The target was a bacterial DUF3261 domain-containing protein.

Target sequence: MRAGVLCCWACLLLTACSLPREVTAPDMAGKDRDRPGRLLNIRIERWDTLRFSGLLGVRETASGLDYVLLDATGVKLLQAEVAGDGSFTLKQESGPLHKSGLAPFLSEALARIYLQEPVRLPCTGSWFYRLCREDQDGSSVKYGQAGPFTVWRITGKDPEGDAAVIYHQPWLGVKVKLEGLESGK

Starting minibinder: MIEEEAAKFFGKLAGKYDLKEFEKFLEEMAKSDDEQIREFYKALLKRLKKLKKKDKDSEKEIRELFGLALEALYNDRGALYYFRFINNF

Predicted complex (target, then binder):
């Protein structure tokens, strides 16, 4: 509903008036976006070096996304709820991760993967800060631009589909790869 | 004000990374009236100046600072946790 989109933007602007922000708008009027939880393989790399490999449980909800990060043996490392704007509420965090920056980083990445979509194609926002998606022949690329620079890029649409979902921040050399359990051999 | 400085910075770069223009941008943002913005860009500027005093092996780390600045411009929440993240990962 177009009215719901406008209302959602106005409410967010009133609460976050300092800086402009792109917020996806599919979740209006109590529309429930709950889906069954999924368990995925997750790999995090820096400059092509593997830094973390484990499991990620995700569940889209009416208010955003719930997730749990597990190590390879199934031990819970991090659990949080994340909203469409990337803000998050930490539910649990292992001691070693406390000052690592992982929780806010992963929450932002997951919001970009699951919760943020351009309202207008190919891009929504301003020349300075815009969210874009290009889908061609089964390829899907979503990306965030700051002026002429790509801040982040996501390839793939469904981790359990034909190809992994890859979240990439090119200037930081960061990749987060999500795959379905059967494909993550 | 942030948008005006970002537009000026992006215009000078013409889509290319340039260390001299990047440092000028950090110097300007470090004078921000907003405490969170000011402290973030002061931290980046301090780190950039330290890396410039080292040998050329710092180029990758300096370009990562540029990536942090881009993230901060794109994301209106503070980017200090990205600073922590890249230091730990």
């Amino acid at each position: 509903m177009r009215a719901g989109v406008l209302c959602c933007w106005a409410c967010l602007l009133l609460t976050a008036c300092s800086l402009p922000r792109e917020v996806t708008a599919p979740d209006m009027a109590g529309k429930d976006r709950d889906r069954p939880g999924r368990l995925l393989n997750i790999r995090i790399e820096r400059w092509d070096t593997l830094r973390f490999s484990g499991l990620l449980g995700v569940r889209e909800t009416a208010s955003g996304l719930d997730y749990v990060l597990l190590d390879a043996t199934g031990v819970k490392l991090l659990q949080a709820e994340v909203a469409g704007d990337g803000s998050f509420t930490l539910k649990q965090e292992s001691g070693p991760l406390h000052k690592s920056g992982l929780a806010p980083f992963l929450s932002e990445a997951l919001a970009r993967i699951y919760l943020q979509e351009p309202v207008r194609l190919p891009c929504t926002g301003s020349w300075f800060y815009r969210l874009c998606r290009e889908d061609q022949d089964g390829s899907s690329v979503k990306y965030g631009q700051a002026g002429p620079f790509t801040v982040w890029r996501i390839t793939g649409k469904d981790p359990e589909g034909d190809a992994a979902v890859i979240y990439h921040q090119p200037w930081l050399g960061v990749k987060v790869k999500l795959e379905g359990l059967e494909s993550g051999k | 004000m942030i948008e005006e400085e970002a537009a000026k910075f992006f215009g000078k770069l013409a889509g290319k990374y340039d260390l001299k223009e990047f440092e000028k941008f950090l110097e300007e943002m470090a004078k921000s009236d907003d405490e969170q913005i000011r402290e973030f860009y002061k931290a980046l500027l301090k780190r950039l100046k330290k890396l410039k005093k080292k040998d050329k092996d710092s180029e990758k780390e300096i370009r990562e600072l540029f990536g942090l600045a881009l993230e901060a411009l794109y994301n209106d929440r503070g980017a200090l946790y990205y600073f922590r993240f890249i230091n730990n990962f």

All structures and effects described here came from computational prediction, not from measurement.

## Position 60

Changing binder Lys60 to Arg made predicted binding stronger. Both side chains lay against target Trp47 from helix 4. Arginine's flat, charged group may stack better on a tryptophan ring, though the contacts showed no difference. This design became the template.

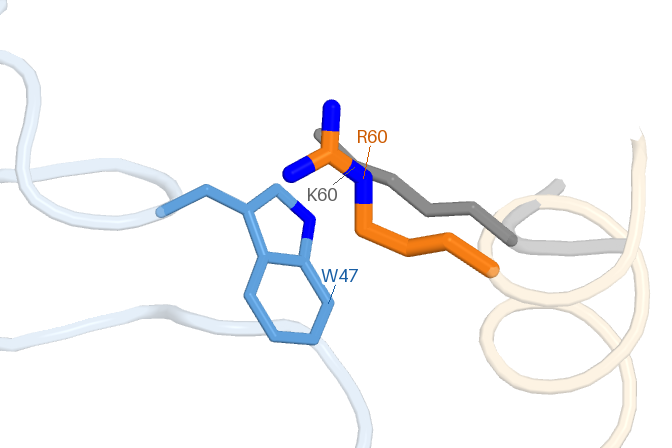
Lys60 to Arg beside target Trp47, with the old side chain gray, the new one orange and the target blue. Dashes in these pictures mark polar contacts in a single prediction; the text goes by what most predictions agree on, which may be fewer bonds.

## Position 84

Arg84 to Asn, in helix 5, was predicted to be neutral. Either residue only grazed target Lys99, Ser100 and Gly101, so length and charge seemed to matter little here. The template kept Arg84.

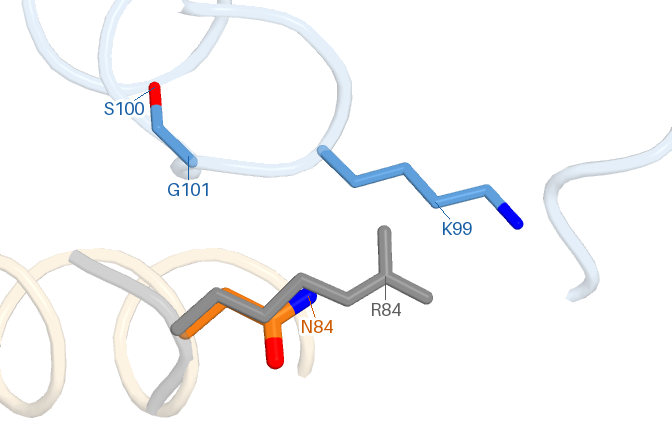
Arg84 to Asn near target Lys99, Ser100 and Gly101.

## Positions 13 and 66

With Leu13 to Met and Phe66 to Ala, predicted affinity decreased. Leu13 in helix 1 had touched target Phe149, and Phe66 in helix 4 had met both Phe149 and Trp171. Neither replacement held a steady contact. Less coverage of these aromatic residues probably hurt, but the cost could not be assigned to one substitution. Both were dropped.

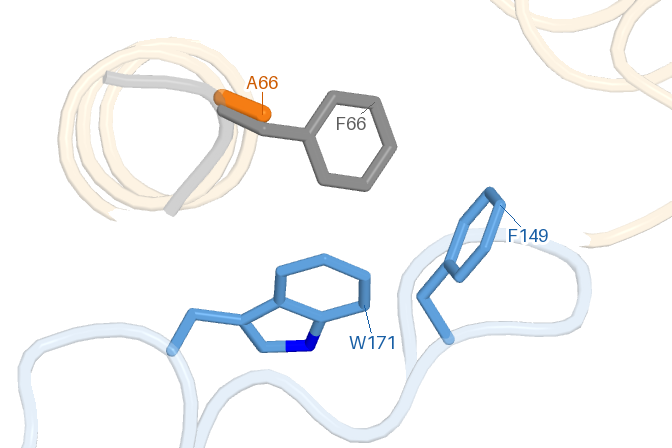
Phe66 to Ala with target Phe149 and Trp171.

## Position 66

Substituting Phe66 to Asn alone left predicted binding much weaker. Asparagine still reached target Trp171 but lost Phe149, and the binder shifted, breaking Arg77's hydrogen bond to the backbone of target Asp85. Like alanine, it was probably too small to bridge the two rings. Phe66 stayed.

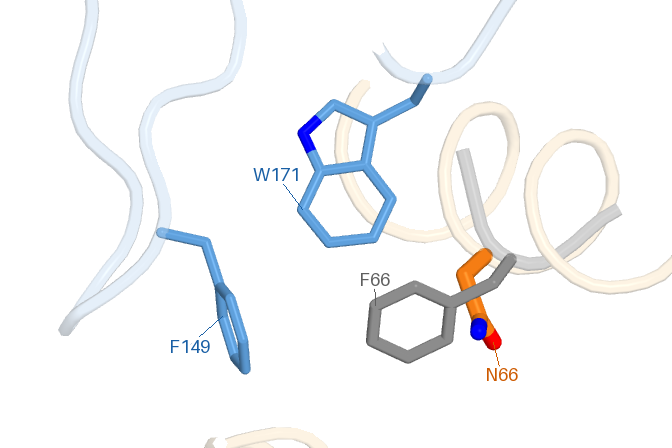
Phe66 to Asn with target Phe149 and Trp171.

## Position 68

Leu68 to Thr, in helix 4, was predicted to be deleterious. Leucine had rested against target Leu172, which the shorter, more polar threonine hardly reached. The binder also moved, and its Ile86 lost contact with target Arg46. Poorer hydrophobic packing was a likely cause, and Leu68 was retained.

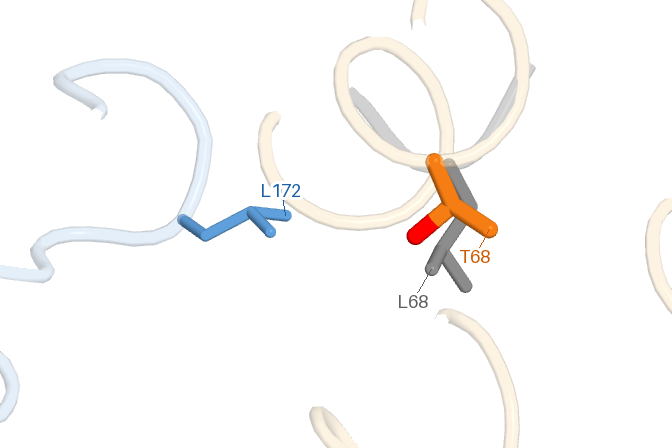
Leu68 to Thr beside target Leu172, with the old binder laid onto the new pose.

## Positions 73 and 89

Leu73 to Gln together with Phe89 to Tyr left predicted affinity essentially unchanged. In helix 4, position 73 traded a glancing contact with target Tyr129 for packing against Ala146. At the C-terminus, tyrosine preserved the contact with target Leu102 and the backbone hydrogen bond to Arg51. As the pose shifted, binder Tyr74 gained hydrogen bonds while Phe10 lost packing, changes that may have offset each other. Neither substitution was adopted.

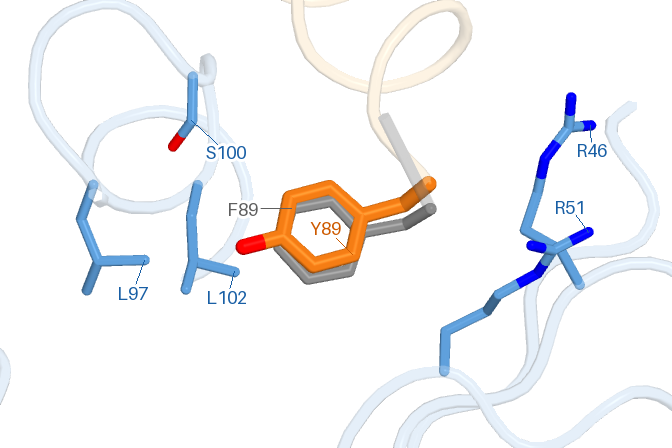
Phe89 to Tyr among target Arg46, Arg51, Leu97, Ser100 and Leu102.

## Position 85

Predicted affinity decreased sharply with Phe85 to Arg. From helix 5, phenylalanine had nestled among target Gly101, Leu102, Phe105 and Val174. Arginine kept only Phe105 of these and added a hydrogen bond to Gln169, while the binder shifted and its Tyr82 and Ile86 lost contacts. The new bond apparently could not make up for placing a charge in a hydrophobic patch. The template was unchanged.

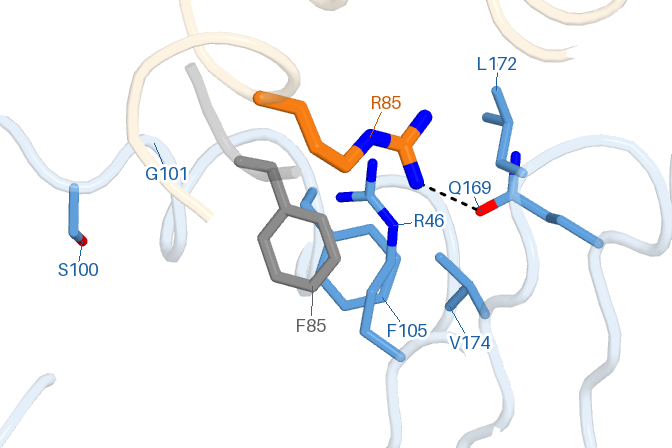
Phe85 to Arg with target residues including Gly101, Phe105, Gln169 and Val174.

## Positions 68 and 89

Combining Leu68 to Phe with Phe89 to Ile gave weaker predicted binding. Phe68 still met target Leu172. Ile89 lay against target Arg51 but gave up the backbone hydrogen bond to it and the contact with Leu102, and binder Tyr82, Phe85 and Asn88 also lost packing. Helix 5 seemed less well seated, though either substitution could have been responsible. Neither was kept.

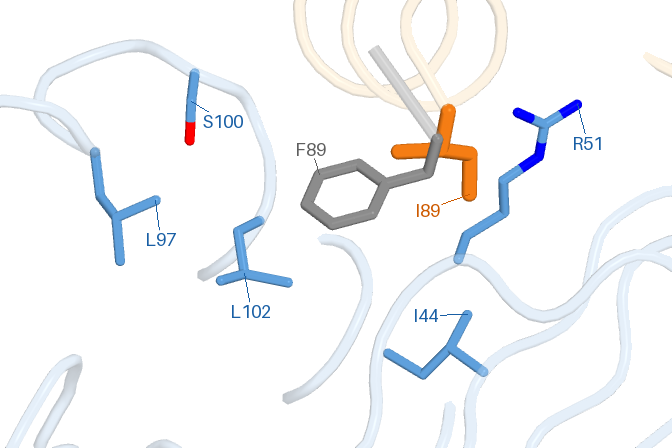
Phe89 to Ile among target Ile44, Arg51, Leu97, Ser100 and Leu102.

## Position 81

Tyr81 to Leu, in helix 5, made no appreciable difference to predicted binding. Leucine covered target Pro104 as tyrosine had, suggesting that a nonpolar side chain sufficed without a ring or hydroxyl. Tyr81 remained in the template.

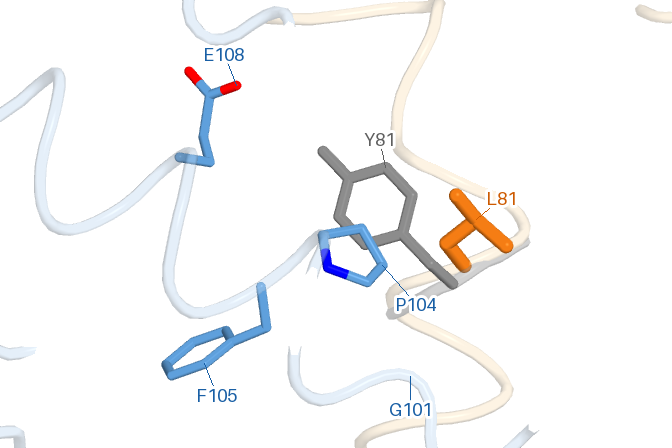
Tyr81 to Leu near target Gly101, Pro104, Phe105 and Glu108.

## Position 89

On its own, Phe89 to Leu decreased predicted affinity. Leucine kept the backbone hydrogen bond to target Arg51 and settled against Ile44 and Arg51, but left Leu102. Binder Tyr82 also lost target Leu172. Since isoleucine had missed Leu102 too and tyrosine had retained it, an aromatic ring seemed best suited to reach it. Phe89 was kept.

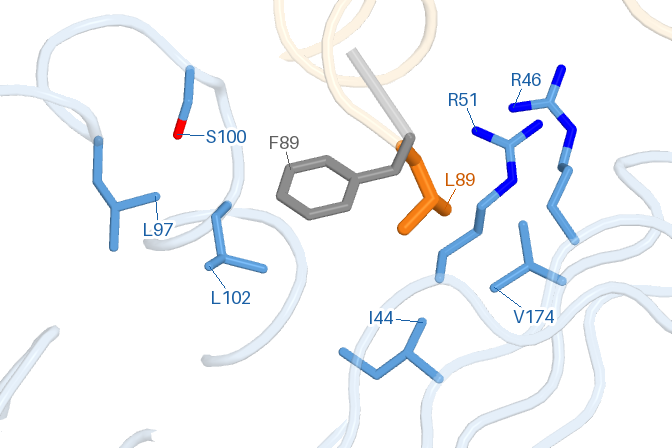
Phe89 to Leu with target residues including Ile44, Arg51 and Leu102.

## Positions 72 and 75

The pair Ala72 to Ile and Asn75 to Asp was predicted to be deleterious. Position 72 in helix 4 had no lasting target contact with either residue. In the following loop, Asn75 had hydrogen-bonded to target Glu108, whereas aspartate put a negative charge beside that acid. Repulsion was a plausible explanation, although Asp75 was not tested alone. The pair was discarded.

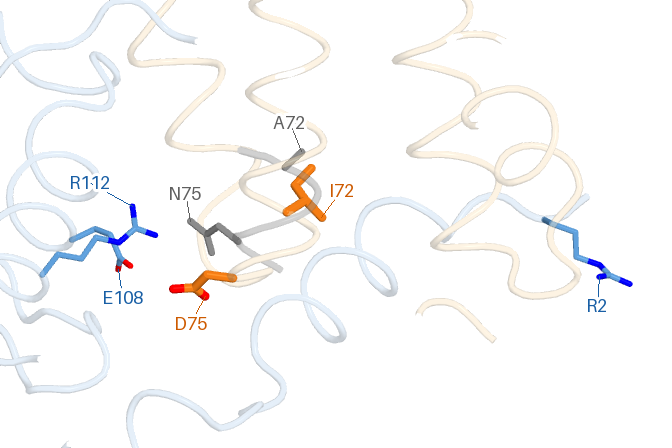
Asn75 to Asp and Ala72 to Ile with target Arg2, Glu108 and Arg112.

## Positions 6 and 11

Predicted affinity increased with Ala6 to Val and Gly11 to Phe, both in helix 1. Valine brushed target Phe128 and Tyr129, little more than alanine had done. Phe11 reached target Trp127, where glycine had made no steady contact, while binder Arg63 lost Trp171. The added aromatic packing may have helped, as might replacing a helical glycine, but the substitutions were not separated. Both entered the template.

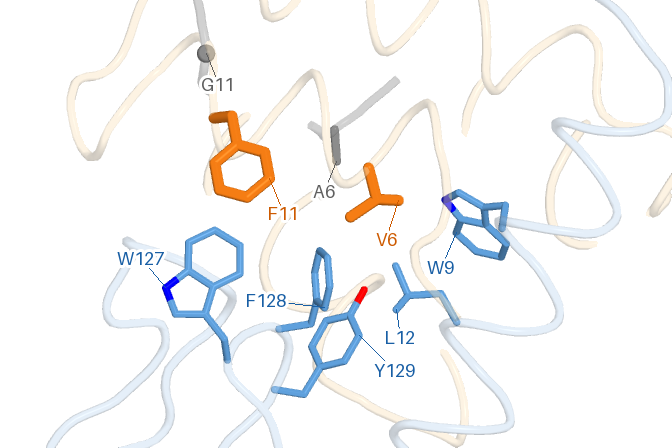
Ala6 to Val and Gly11 to Phe with target Trp9, Leu12, Trp127, Phe128 and Tyr129.

## Positions 74 and 88

Predicted binding was weaker after Tyr74 to Phe and Asn88 to Phe. In helix 4, Phe74 still lay along target Gly144, Gln145, Val151 and Trp152 and added Tyr129 and Ala146, but lost Arg112 and a backbone hydrogen bond to Arg21. In helix 5, Phe88 kept target Ser100 and added Leu97. Binder Arg77 lost its hold on target Asp85, Gly86 and Ser87. Lost polar interactions may have outweighed the extra packing, and the design was set aside.

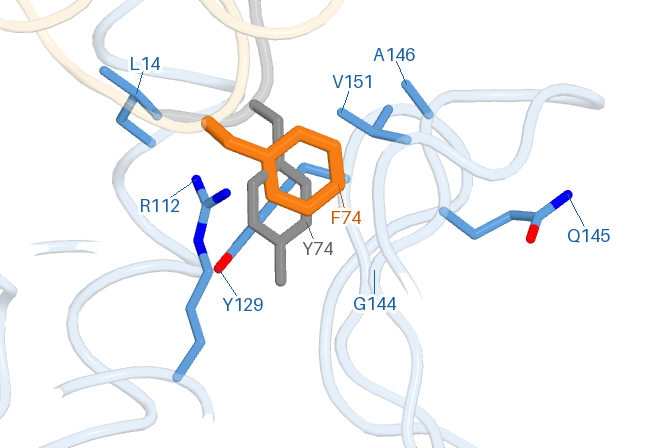
Tyr74 to Phe with target residues including Arg112, Tyr129, Gln145 and Val151.

## Positions 67 and 74

Gly67 to Met with Tyr74 to Phe was predicted to be strongly deleterious. The complex could not be modelled reliably, so the new contacts were unknown. Gly67 in helix 4 had sat just within reach of target Trp171 and Leu172, perhaps leaving no room for methionine. The preceding design had held a pose with Phe74, which cast suspicion on Met67 without isolating it. Neither was carried forward.

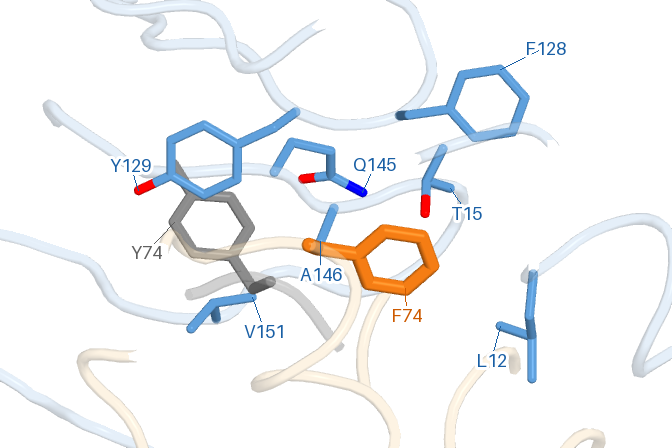
Tyr74 to Phe with target residues including Tyr129, Gln145, Ala146 and Val151.

## Position 71

Glu71 to Ala caused a large decrease in predicted affinity. From helix 4, glutamate had formed a salt bridge with target Arg112 and a hydrogen bond with Gln169. Alanine could make neither, and no dependable pose emerged, suggesting that this acid helped fix the binder in place. Glu71 stayed.

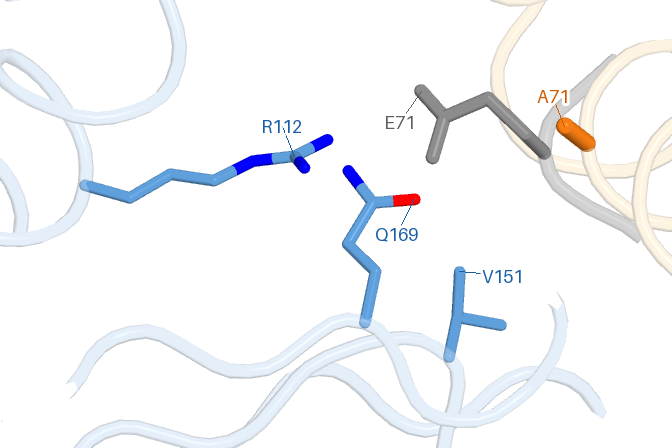
Glu71 to Ala with target Arg112, Val151 and Gln169.

## Positions 15 and 58

Gly15 to Met plus Ser58 to Val was predicted to be beneficial. In helix 1, methionine lay against target Pro148 and Phe149, which glycine had only skimmed. Loop position 58 stayed without steady target contact. Binder Ile2 gained target Leu12, and Glu4 and Lys8 gained Phe128, while Phe10 lost Trp127, Phe128 and Ala146. Fuller hydrophobic coverage by Met15 was a reasonable explanation, though Val58 could have contributed indirectly. Both were kept.

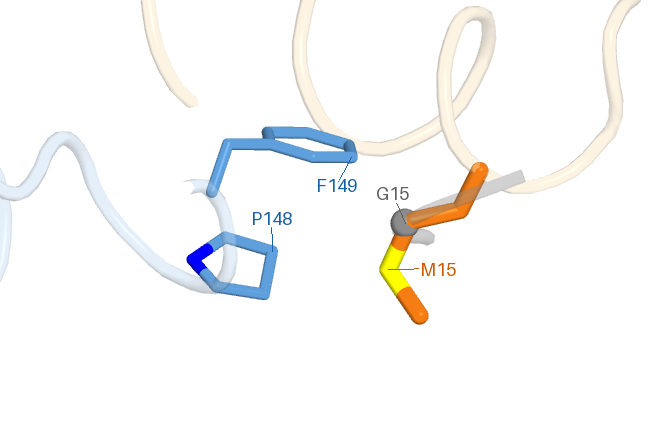
Gly15 to Met beside target Pro148 and Phe149, with the old binder laid onto the new pose.

## Overall design and target preferences

The best design carried Ala6 to Val, Gly11 to Phe, Gly15 to Met, Ser58 to Val and Lys60 to Arg. Its interface was modelled with confidence, and predicted binding was much stronger than at the start.

Final sequence: MIEEEVAKFFFKLAMKYDLKEFEKFLEEMAKSDDEQIREFYKALLKRLKKLKKKDKDVEREIRELFGLALEALYNDRGALYYFRFINNF

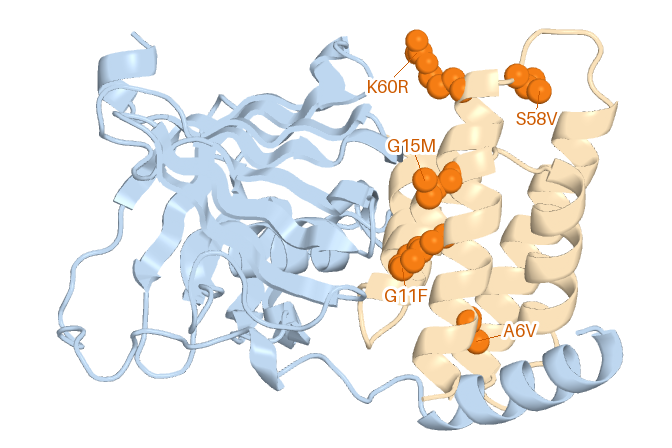
The final complex, with the target pale blue, the binder pale orange and the substituted side chains as orange spheres.

The predictions favored a binder that combined hydrophobic coverage with well-placed charges. Helix 4 did best with Glu71 facing target Arg112, aromatic Phe66 beside Phe149 and Trp171, Leu68 against Leu172, and Arg60 on Trp47. Toward the C-terminus, they favored Phe85 in the patch formed by target Leu102, Phe105 and Val174, and an aromatic residue at 89. Paired substitutions pointed less firmly to large nonpolar residues at binder positions 11 and 15, covering target Trp127, Pro148 and Phe149, and to keeping Gly67, Tyr74 and Asn75. Positions 81 and 84 tolerated the replacements tried.

The predictions argued against removing the acid at 71, placing small or polar residues at 66 or 68, putting a charge at 85 or using an aliphatic residue at 89. More tentatively, they disfavored bulk at 67 and a negative charge next to target Glu108.